An antibody Fv against a MoaD/ThiS family protein

The starting design was an antibody Fv that sat along the strands of a MoaD/ThiS family protein from Methanotrichaceae and reached across to a neighbouring helix. All structures and binding outcomes here were predictions, with no measurements behind them.

Target: MRALKIRIRADGLVTERTVDLDRDLTYDQLFMLLNINPETVVALLEGHPVPADDLVEAKDLEIVRVVSSG

Starting design: VH: EVQLVESGGGLVQPGGSLRLSCAASGFTFSDYAMNWVRQAPGKGLEWVGEIQPKQLGSTTHYAESVKGRFTISRDDSKNSLYLQMNSLKTEDTAVYYCARTETGTIANVLIYTGLDPWGQGTTVTVSS VL: DIVMTQTPLSLSVTPGQPASISCKSSQSLLDFFGVQMLNWVLQKPGQSPQRLIYEASKRASGVPDRFSGSGSGTDFTLKISRVEAEDVGVYYCMQDLSLPTFGQGTKLEIK

Structure prediction before any mutation:
Amino acid sequence: MRALKIRIRADGLVTERTVDLDRDLTYDQLFMLLNINPETVVALLEGHPVPADDLVEAKDLEIVRVVSSG
Amino acid sequence: EVQLVESGGGLVQPGGSLRLSCAASGFTFSDYAMNWVRQAPGKGLEWVGEIQPKQLGSTTHYAESVKGRFTISRDDSKNSLYLQMNSLKTEDTAVYYCARTETGTIANVLIYTGLDPWGQGTTVTVSS
Amino acid sequence: DIVMTQTPLSLSVTPGQPASISCKSSQSLLDFFGVQMLNWVLQKPGQSPQRLIYEASKRASGVPDRFSGSGSGTDFTLKISRVEAEDVGVYYCMQDLSLPTFGQGTKLEIK
Repeated sequence: MRALKIRIRADGLVTERTVDLDRDLTYDQLFMLLNINPETVVALLEGHPVPADDLVEAKDLEIVRVVSSG
Repeated sequence: EVQLVESGGGLVQPGGSLRLSCAASGFTFSDYAMNWVRQAPGKGLEWVGEIQPKQLGSTTHYAESVKGRFTISRDDSKNSLYLQMNSLKTEDTAVYYCARTETGTIANVLIYTGLDPWGQGTTVTVSS
Repeated sequence: DIVMTQTPLSLSVTPGQPASISCKSSQSLLDFFGVQMLNWVLQKPGQSPQRLIYEASKRASGVPDRFSGSGSGTDFTLKISRVEAEDVGVYYCMQDLSLPTFGQGTKLEIK
């Protein structure tokens, strides 16, 4: 069990949230858990995009909304 | 019973320093972000800063009015939160409260649900 | 910083009558996960602040149901359906979407 800090950059604002992980997840699985449409965001690890099927192993993650609202 | 008790307030001259303490009991202190909030005499509440839990790196954030002068720290082994105040100004005169960031959950995401509980406060007077 | 503006700043109410306090934010308080990050805090005379409402509309434990919060985006309201003597104090709205900021406070008095 570990805590993941996520920084969310969306709608002109940066916010922080904490996710409790009780098992290993890929980034796709993380987005499903969080009810995030994976087509609307990109996950960045230290500023670099990560593949959706990689396991989440970091303590910090940035999630950036890349699709403008319509 | 969840409880927060502040101490260390007093009278200090401008340019001086004080260190405030907040003793926590009745909850797992190391799991929570902690805050300092102040209230100048006859005025409203002003958030001063926060410190996150150790598992999130004990990261601190500060209001612009105190950044560079105030430092928040925690000692989880003593269930204690601290506020080191340096280069004090008369406008820092206030009652200083510590407060716990309360959380709820949406899915596995911890969402902040306000500050609860608050301590009783400790008074800092900065006067020449 | 997100600026929080309360109206009125002072309110005098006959016991048993309703009261309403408005809080407006300089930007939307809706977070990424669909939560309105708006809180109401009460400070009774001579006491420390206490949590009253969180997530715009959820009552904290022990808060009577005569208190209700509503609103979304930038406009929020705290209502007291029937004011009692114990309700006197200063009410603050607070956002915790970003680094927390408070409204100026609304002083509620019994007339």

H: and L: mark the binder's heavy and light chains, and unprefixed residues belong to the target. Numbering is sequential along each chain.

CDR-H3 paired backbone to backbone with a target strand, H:Asn108 with Asp20 and H:Leu110 with Thr18. CDR-H2 gathered hydrogen bonds around Lys5 and Glu16. In CDR-L1, L:Asp31 formed a salt bridge with Arg17, while L:Phe32 and L:Phe33 covered a hydrophobic patch around Ile6, Ile8 and Ile36. Each step was compared with the best design so far, called the working design.

Step 1 combined H:Leu110Gly with L:Leu97His, which weakened the predicted association relative to the start. The heavy-chain leucine had rested against Thr18 and Asp20, the light-chain one against Leu13 and Thr15. The variant could not be placed reliably. Glycine removes a side chain and loosens the backbone, while histidine is more polar than leucine, so either swap could have been responsible.

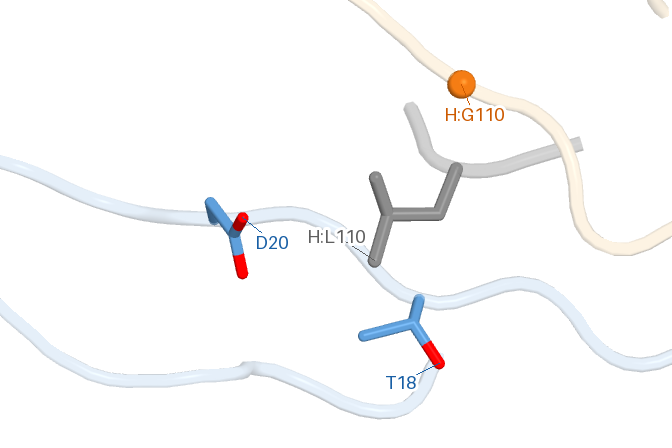
H:Leu110Gly is overlaid on the earlier pose, with the old side chain gray, the new residue orange, and target Thr18 and Asp20 blue. In every panel, a dashed line is a polar contact in that particular model; the discussion ignores those that don't recur across predictions.

Step 2 brought L:Gln27Leu and L:Phe33Gln, predicted to be far looser than the working design. L:Gln27 had only grazed Leu13, whereas L:Phe33 had lain against Ile6, Ile8, Arg17 and Ile36. No trustworthy pose emerged, but putting a polar amide among those isoleucines seemed the likelier cause.

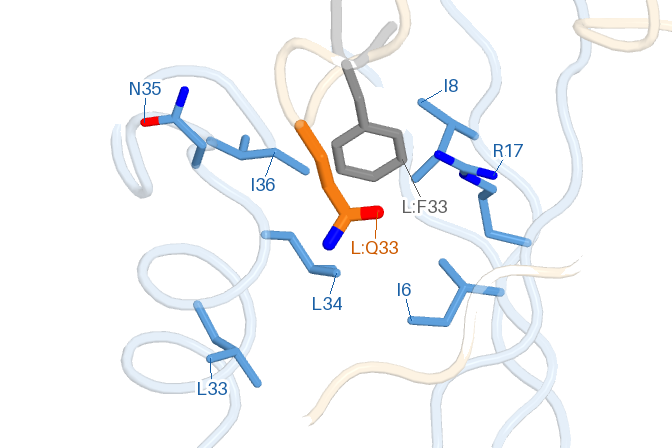
L:Phe33Gln is shown with target Ile6, Ile8, Arg17 and Ile36.

With H:Ala107Asn and H:Leu110Ile in step 3, the binder was expected to bind more tightly, and both swaps were kept. Alanine had scarcely reached Leu33. Asparagine leaned on it and hydrogen-bonded to its backbone and to Asn35. The pose shifted, and H:Ile110 paired with the backbone of Asp20 instead of Thr18, its side chain meeting Asp20 and Asp22. H:Val109 gained Val19, although H:Asn108 lost its backbone pairing and CDR-H2 lost some hydrogen bonds. Neither swap could be credited alone.

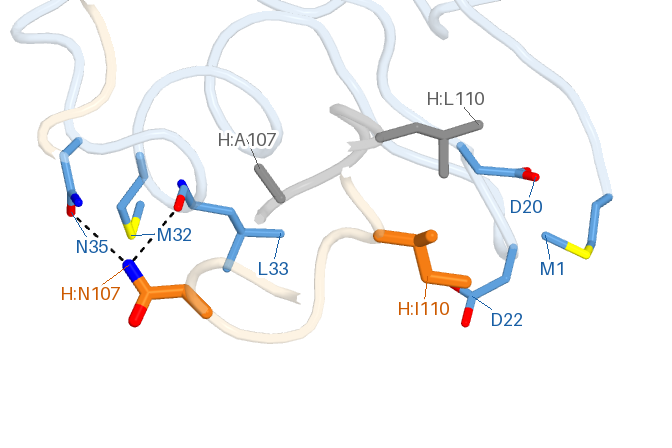
H:Leu110Ile and H:Ala107Asn appear near target Asp20, Asp22, Leu33 and Asn35, with the old binder laid onto the new pose.

In step 4, H:Ile110Leu and L:Pro100Arg weakened the computed association relative to the working design. Leucine kept the backbone bond to Asp20 and traded Asp22 for Met1. Light-chain position 100 made no lasting contact with either side chain. Isoleucine's branching may suit an extended backbone better, or the proline may have supported CDR-L3.

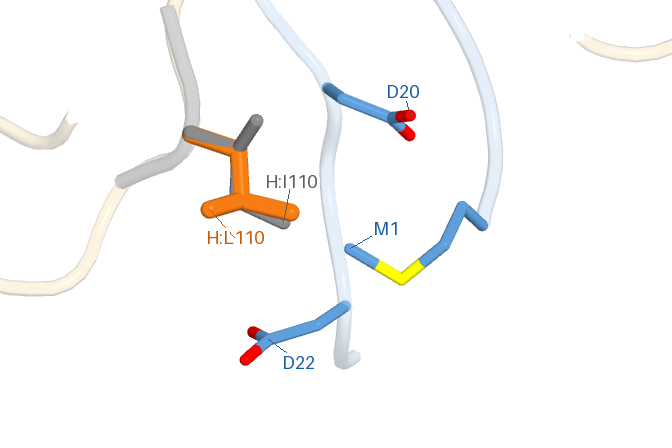
H:Ile110Leu is shown with target Met1, Asp20 and Asp22.

Step 5 paired H:Gln55Phe with L:Asp31Arg, and the prediction was much looser binding. The glutamine had touched Ala3, and the aspartate had been paired with Arg17. The variant's placement was uncertain, but the charge reversal would have set two arginines face to face, a plausible penalty. The added bulk near Ala3 may also have mattered.

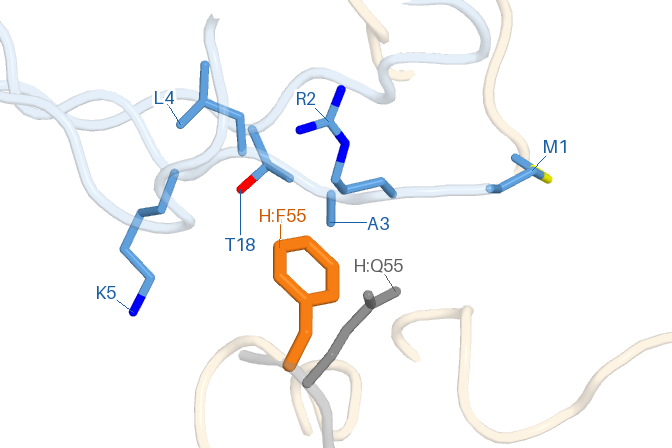
H:Gln55Phe is overlaid on the earlier pose near target Arg2, Ala3 and Lys5.

With H:Ile106Trp and L:Phe32Trp in step 6, the binder was expected to bind far less tightly. H:Ile106 had skimmed Leu33, Leu34 and Asn35, while L:Phe32 had nestled among Ile8, Ala10, Ile36, Ile63 and Arg65. No dependable pose was found. Both swaps kept hydrophobic character but added bulk, which suggested crowding at one or both sites.

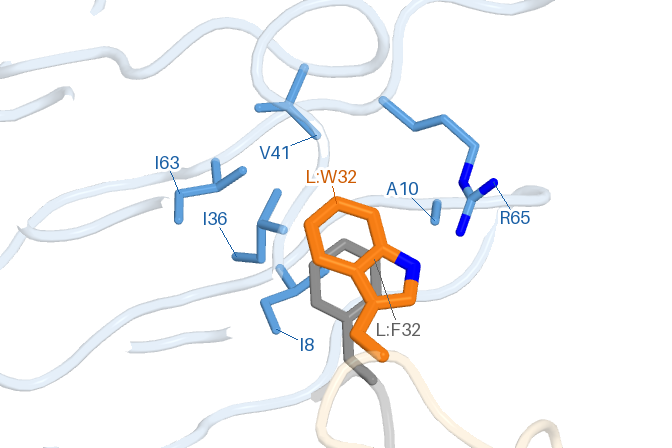
L:Phe32Trp is shown with target Ile8, Ala10, Ile36 and Arg65.

In step 7, H:Ala33Trp strengthened the predicted association and joined the working design. The alanine in CDR-H1 had made no lasting contact, and tryptophan just reached Thr18. As a lone swap it earned the credit, although so light a touch hardly explained the gain. The ring may have filled spare room or steadied neighbouring loops.

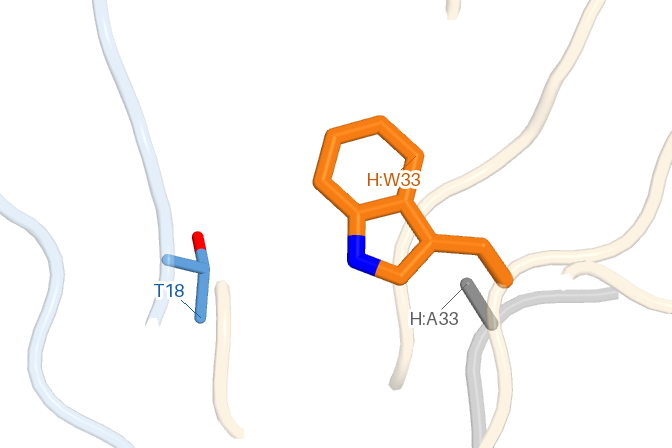
H:Ala33Trp is shown beside target Thr18.

Step 8 introduced L:Phe32Pro and L:Phe33Met, modelled as far looser than the working design. Together the rings had covered Ile8, Arg17, Leu34, Ile36 and Arg65, and the L:Phe33 backbone had bonded to Asn35. The variant had no convincing placement. Both replacements were nonpolar, so this patch probably also needed broad rings, or a loop shape that proline disturbed.

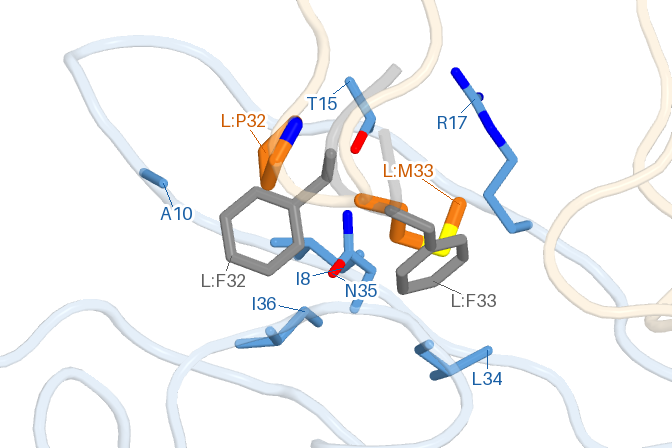
L:Phe32Pro and L:Phe33Met appear with target Ile8, Arg17, Leu34 and Ile36.

With H:Tyr112Pro and L:Ser98Thr in step 9, the binder was expected to bind more tightly, and both were carried forward. Tyrosine had lain along Thr18, Val19 and Asp20, hydrogen-bonding to the last, whereas proline only brushed Arg17. Threonine, with its extra methyl group, met Leu13 where serine had made no steady contact.

The pose shifted again. H:Gln52 regained bonds to Lys5 and Glu16, H:Thr59 bonded to Lys5, and H:Ile110 now paired with Thr18. H:Asn107 gave up Leu33 and Asn35 and rested on Leu34. Better seating of CDR-H2 may have outweighed the losses, though the two swaps were never separated.

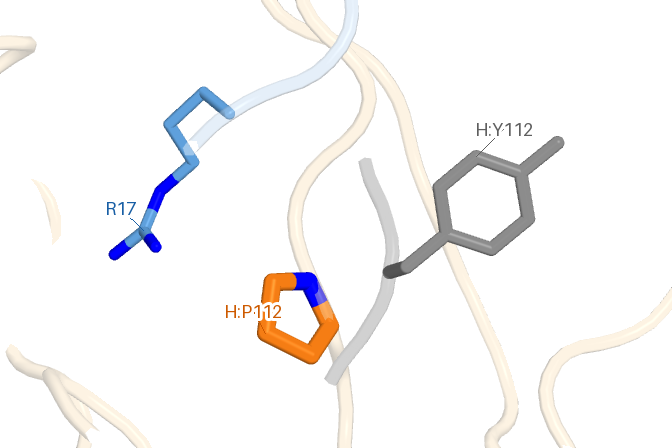
H:Tyr112Pro appears near target Arg17, with the old binder laid onto the new pose.

Relative to this working design, H:Leu56Phe and H:Asn108Glu in step 10 weakened the modelled association. Phenylalanine kept the backbone bond to Lys5 and the contact with Thr18, but its side chain met Ala3 instead of Lys5. Glutamate still touched Leu33 but lost asparagine's bonds to the Asp20 backbone. Bringing a negative charge near that aspartate may have added to the cost.

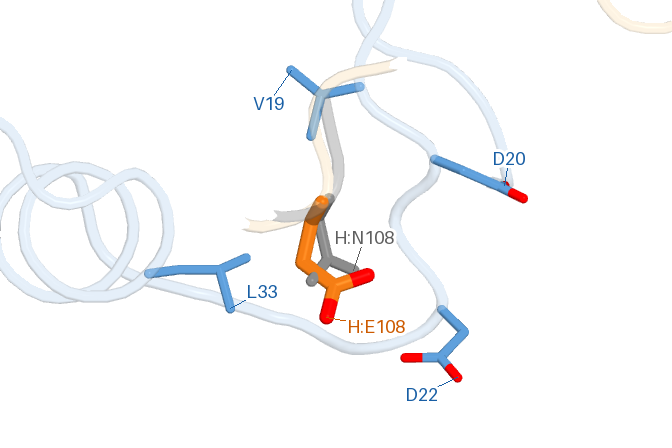
H:Asn108Glu is shown with target Val19, Asp20, Asp22 and Leu33.

Step 11 made the single swap H:Gln52His, predicted to loosen binding. Glutamine had hydrogen-bonded to both Lys5 and Glu16, and histidine hardly reached either. A flexible amide can accept a bond from lysine while donating one to glutamate, a geometry the shorter, stiffer histidine apparently could not match.

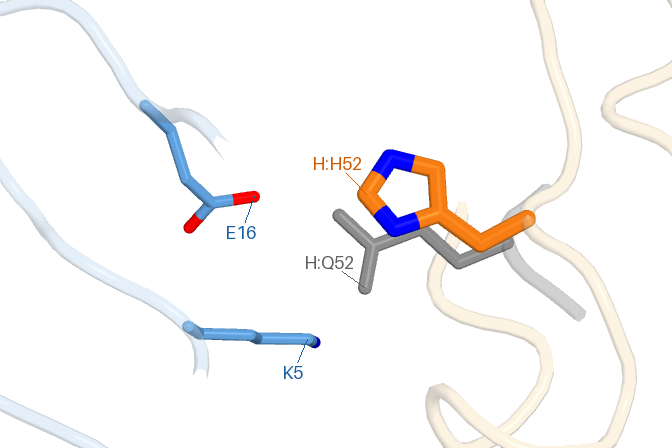
H:Gln52His is shown with target Lys5 and Glu16.

With H:Ile110Val and L:Phe32Met in step 12, the binder was expected to bind much less tightly. Valine held on to Thr18, backbone bond included, but no longer touched Asp20. Methionine retained Ile8 and Ile36 while losing Val41 and Arg65. Elsewhere, L:Phe33 gained Arg17 and Leu34, but H:Asn107 left Leu34 and L:Leu97 left Leu13. Thinner packing at both swapped sites was a reasonable explanation.

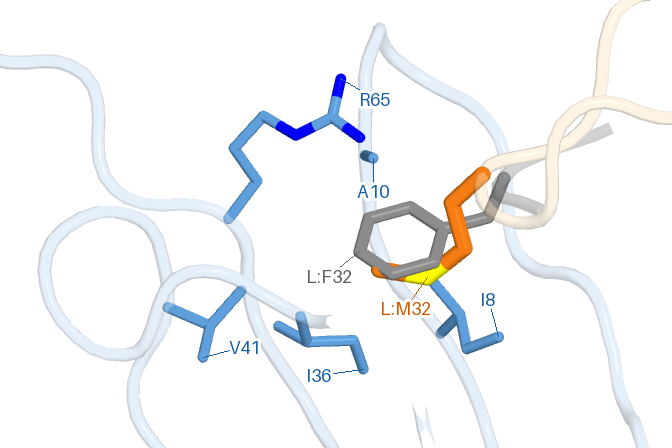
L:Phe32Met is shown with target Ile8, Ile36, Val41 and Arg65.

In step 13, H:Leu56Phe and H:Asn107Ser weakened the predicted association. Serine touched Leu34 as asparagine had, while phenylalanine again exchanged packing against Lys5 for Ala3. Together with step 10, this suggested that leucine fitted better along the lysine's hydrocarbon stem, although phenylalanine was never tried alone.

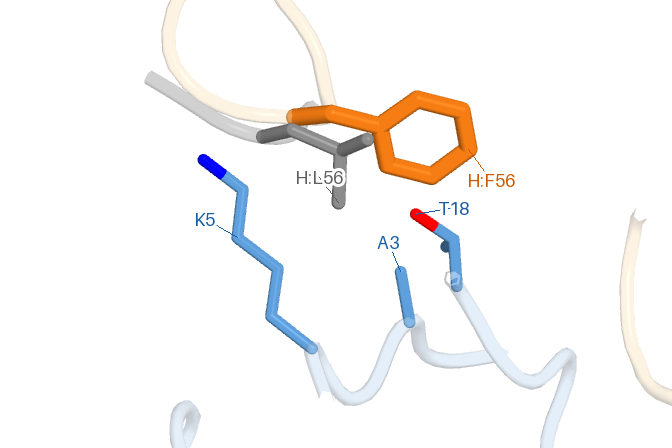
H:Leu56Phe is shown with target Ala3, Lys5 and Thr18.

Step 14 joined H:Thr101Asn to H:Val109Tyr, computed to be far looser than the working design. Heavy-chain position 101 had no stable contact before or after. Valine had touched Arg17, and tyrosine added Val19 and Leu34, so the contacts did not explain the loss. Either swap might have strained CDR-H3.

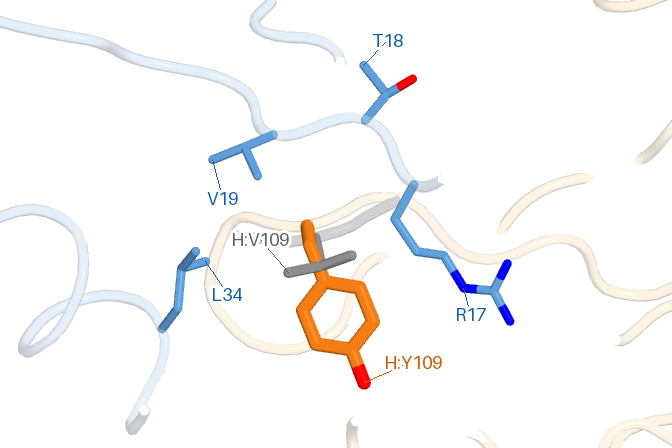
H:Val109Tyr is shown with target Arg17, Val19 and Leu34.

With H:Asn108Leu and H:Val109Trp in step 15, the binder was expected to bind far less tightly. Leucine preserved the backbone pairing with Asp20 but could not supply asparagine's side-chain bond. Tryptophan spread beyond Arg17 to Ile6, Ile8, Val19, Leu34 and Ile36 and bonded to the Leu34 backbone, while L:Phe33 lost Ile6. The large ring may have competed with the light chain for the same patch. As in step 14, broader contact did not bring a better prediction.

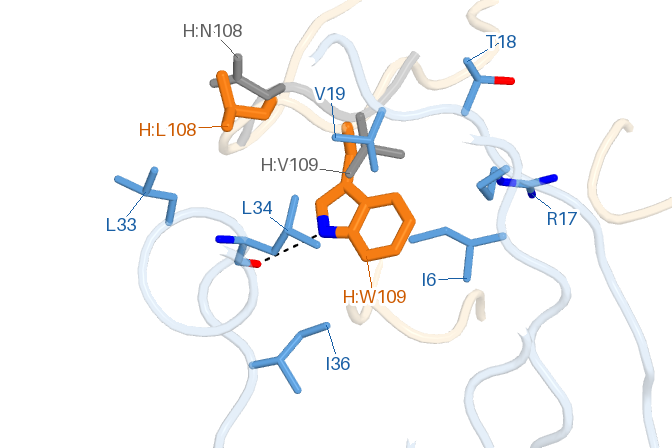
H:Val109Trp and H:Asn108Leu appear with target Ile6, Arg17, Val19, Leu33 and Leu34.

In step 16, H:Asp116Gly and L:Met37Leu left the predicted association essentially unaltered and were not kept. Neither aspartate nor glycine engaged the target steadily, and leucine grazed Arg17 just as methionine had. Both positions seemed peripheral.

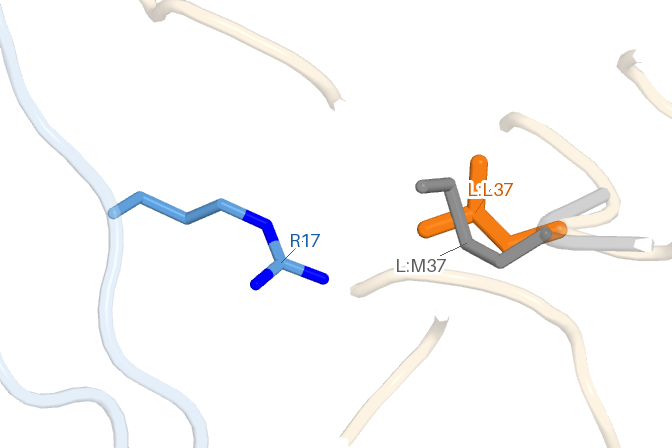
L:Met37Leu is shown beside target Arg17.

Step 17 combined H:Gln52Leu with H:Asn108Glu, and the prediction was far looser binding. The original amides had bonded to Lys5, Glu16 and the Asp20 backbone, and the variant could not be positioned with any certainty. Leucine has no polar side-chain atoms, and glutamate had lost the Asp20 bonds in step 10, so two polar anchors probably failed together.

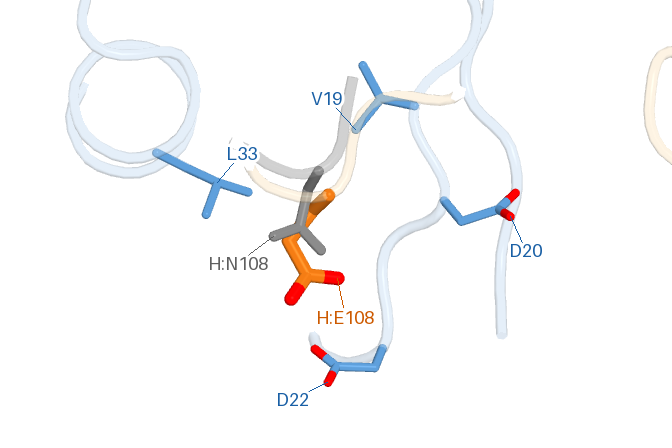
H:Asn108Glu appears near target Val19, Asp20, Asp22 and Leu33.

With H:Leu56Gln and H:Asn107Pro in step 18, the binder was expected to bind less tightly. Glutamine kept the backbone bond to Lys5 and added a hydrogen bond to Thr18, but lost leucine's packing along the lysine. Proline gave up Leu34 and only skimmed Leu33. H:Trp33 also lost Thr18, while L:Phe33 gained Arg17. The new contacts apparently did not repay the lost packing.

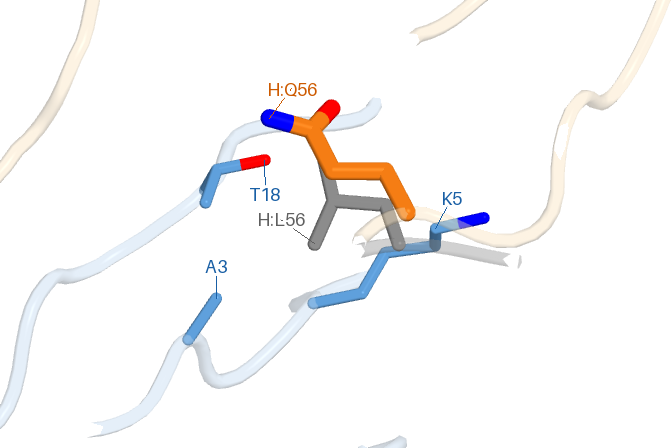
H:Leu56Gln is shown with target Ala3, Lys5 and Thr18.

The best-ranked design was therefore the one from step 9, predicted to bind far more tightly than the start. It carried H:Ala33Trp, H:Ala107Asn, H:Leu110Ile, H:Tyr112Pro and L:Ser98Thr, and its interface was modelled with confidence.

Final design: VH: EVQLVESGGGLVQPGGSLRLSCAASGFTFSDYWMNWVRQAPGKGLEWVGEIQPKQLGSTTHYAESVKGRFTISRDDSKNSLYLQMNSLKTEDTAVYYCARTETGTINNVIIPTGLDPWGQGTTVTVSS VL: DIVMTQTPLSLSVTPGQPASISCKSSQSLLDFFGVQMLNWVLQKPGQSPQRLIYEASKRASGVPDRFSGSGSGTDFTLKISRVEAEDVGVYYCMQDLTLPTFGQGTKLEIK

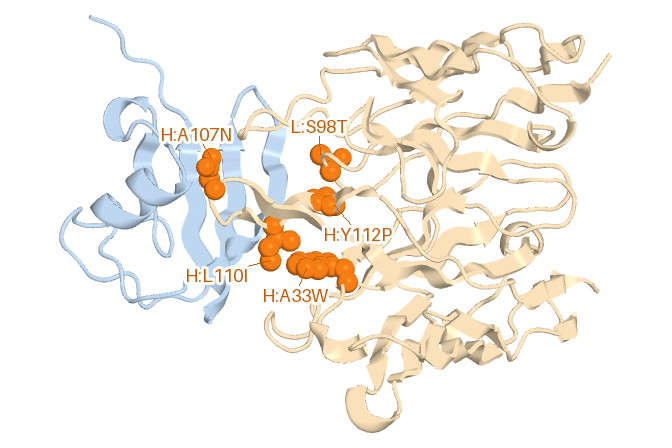
The final complex shows the target in pale blue and the binder in pale orange, with side chains that differ from the start as orange spheres.

On the light chain, the predictions favored L:Phe32 and L:Phe33 over the Ile8 and Ile36 patch, acidic L:Asp31 opposite Arg17, and L:Leu97 and L:Thr98 against Leu13. On the heavy chain they favored two amides, H:Gln52 between Lys5 and Glu16 and H:Asn108 at the Asp20 backbone. Around these sat aliphatic H:Leu56 along Lys5, compact H:Val109, branched H:Ile110 paired with the target strand, and aromatic H:Trp33 beside Thr18.

Most of these preferences rested on paired swaps, and only those at H:Trp33 and H:Gln52 were isolated. With that caution, the predictions argued against resizing either light-chain phenylalanine or making it polar, placing like charges near Arg17 or Asp20, replacing the two amides, trimming H:Ile110, or putting a large ring in place of H:Val109.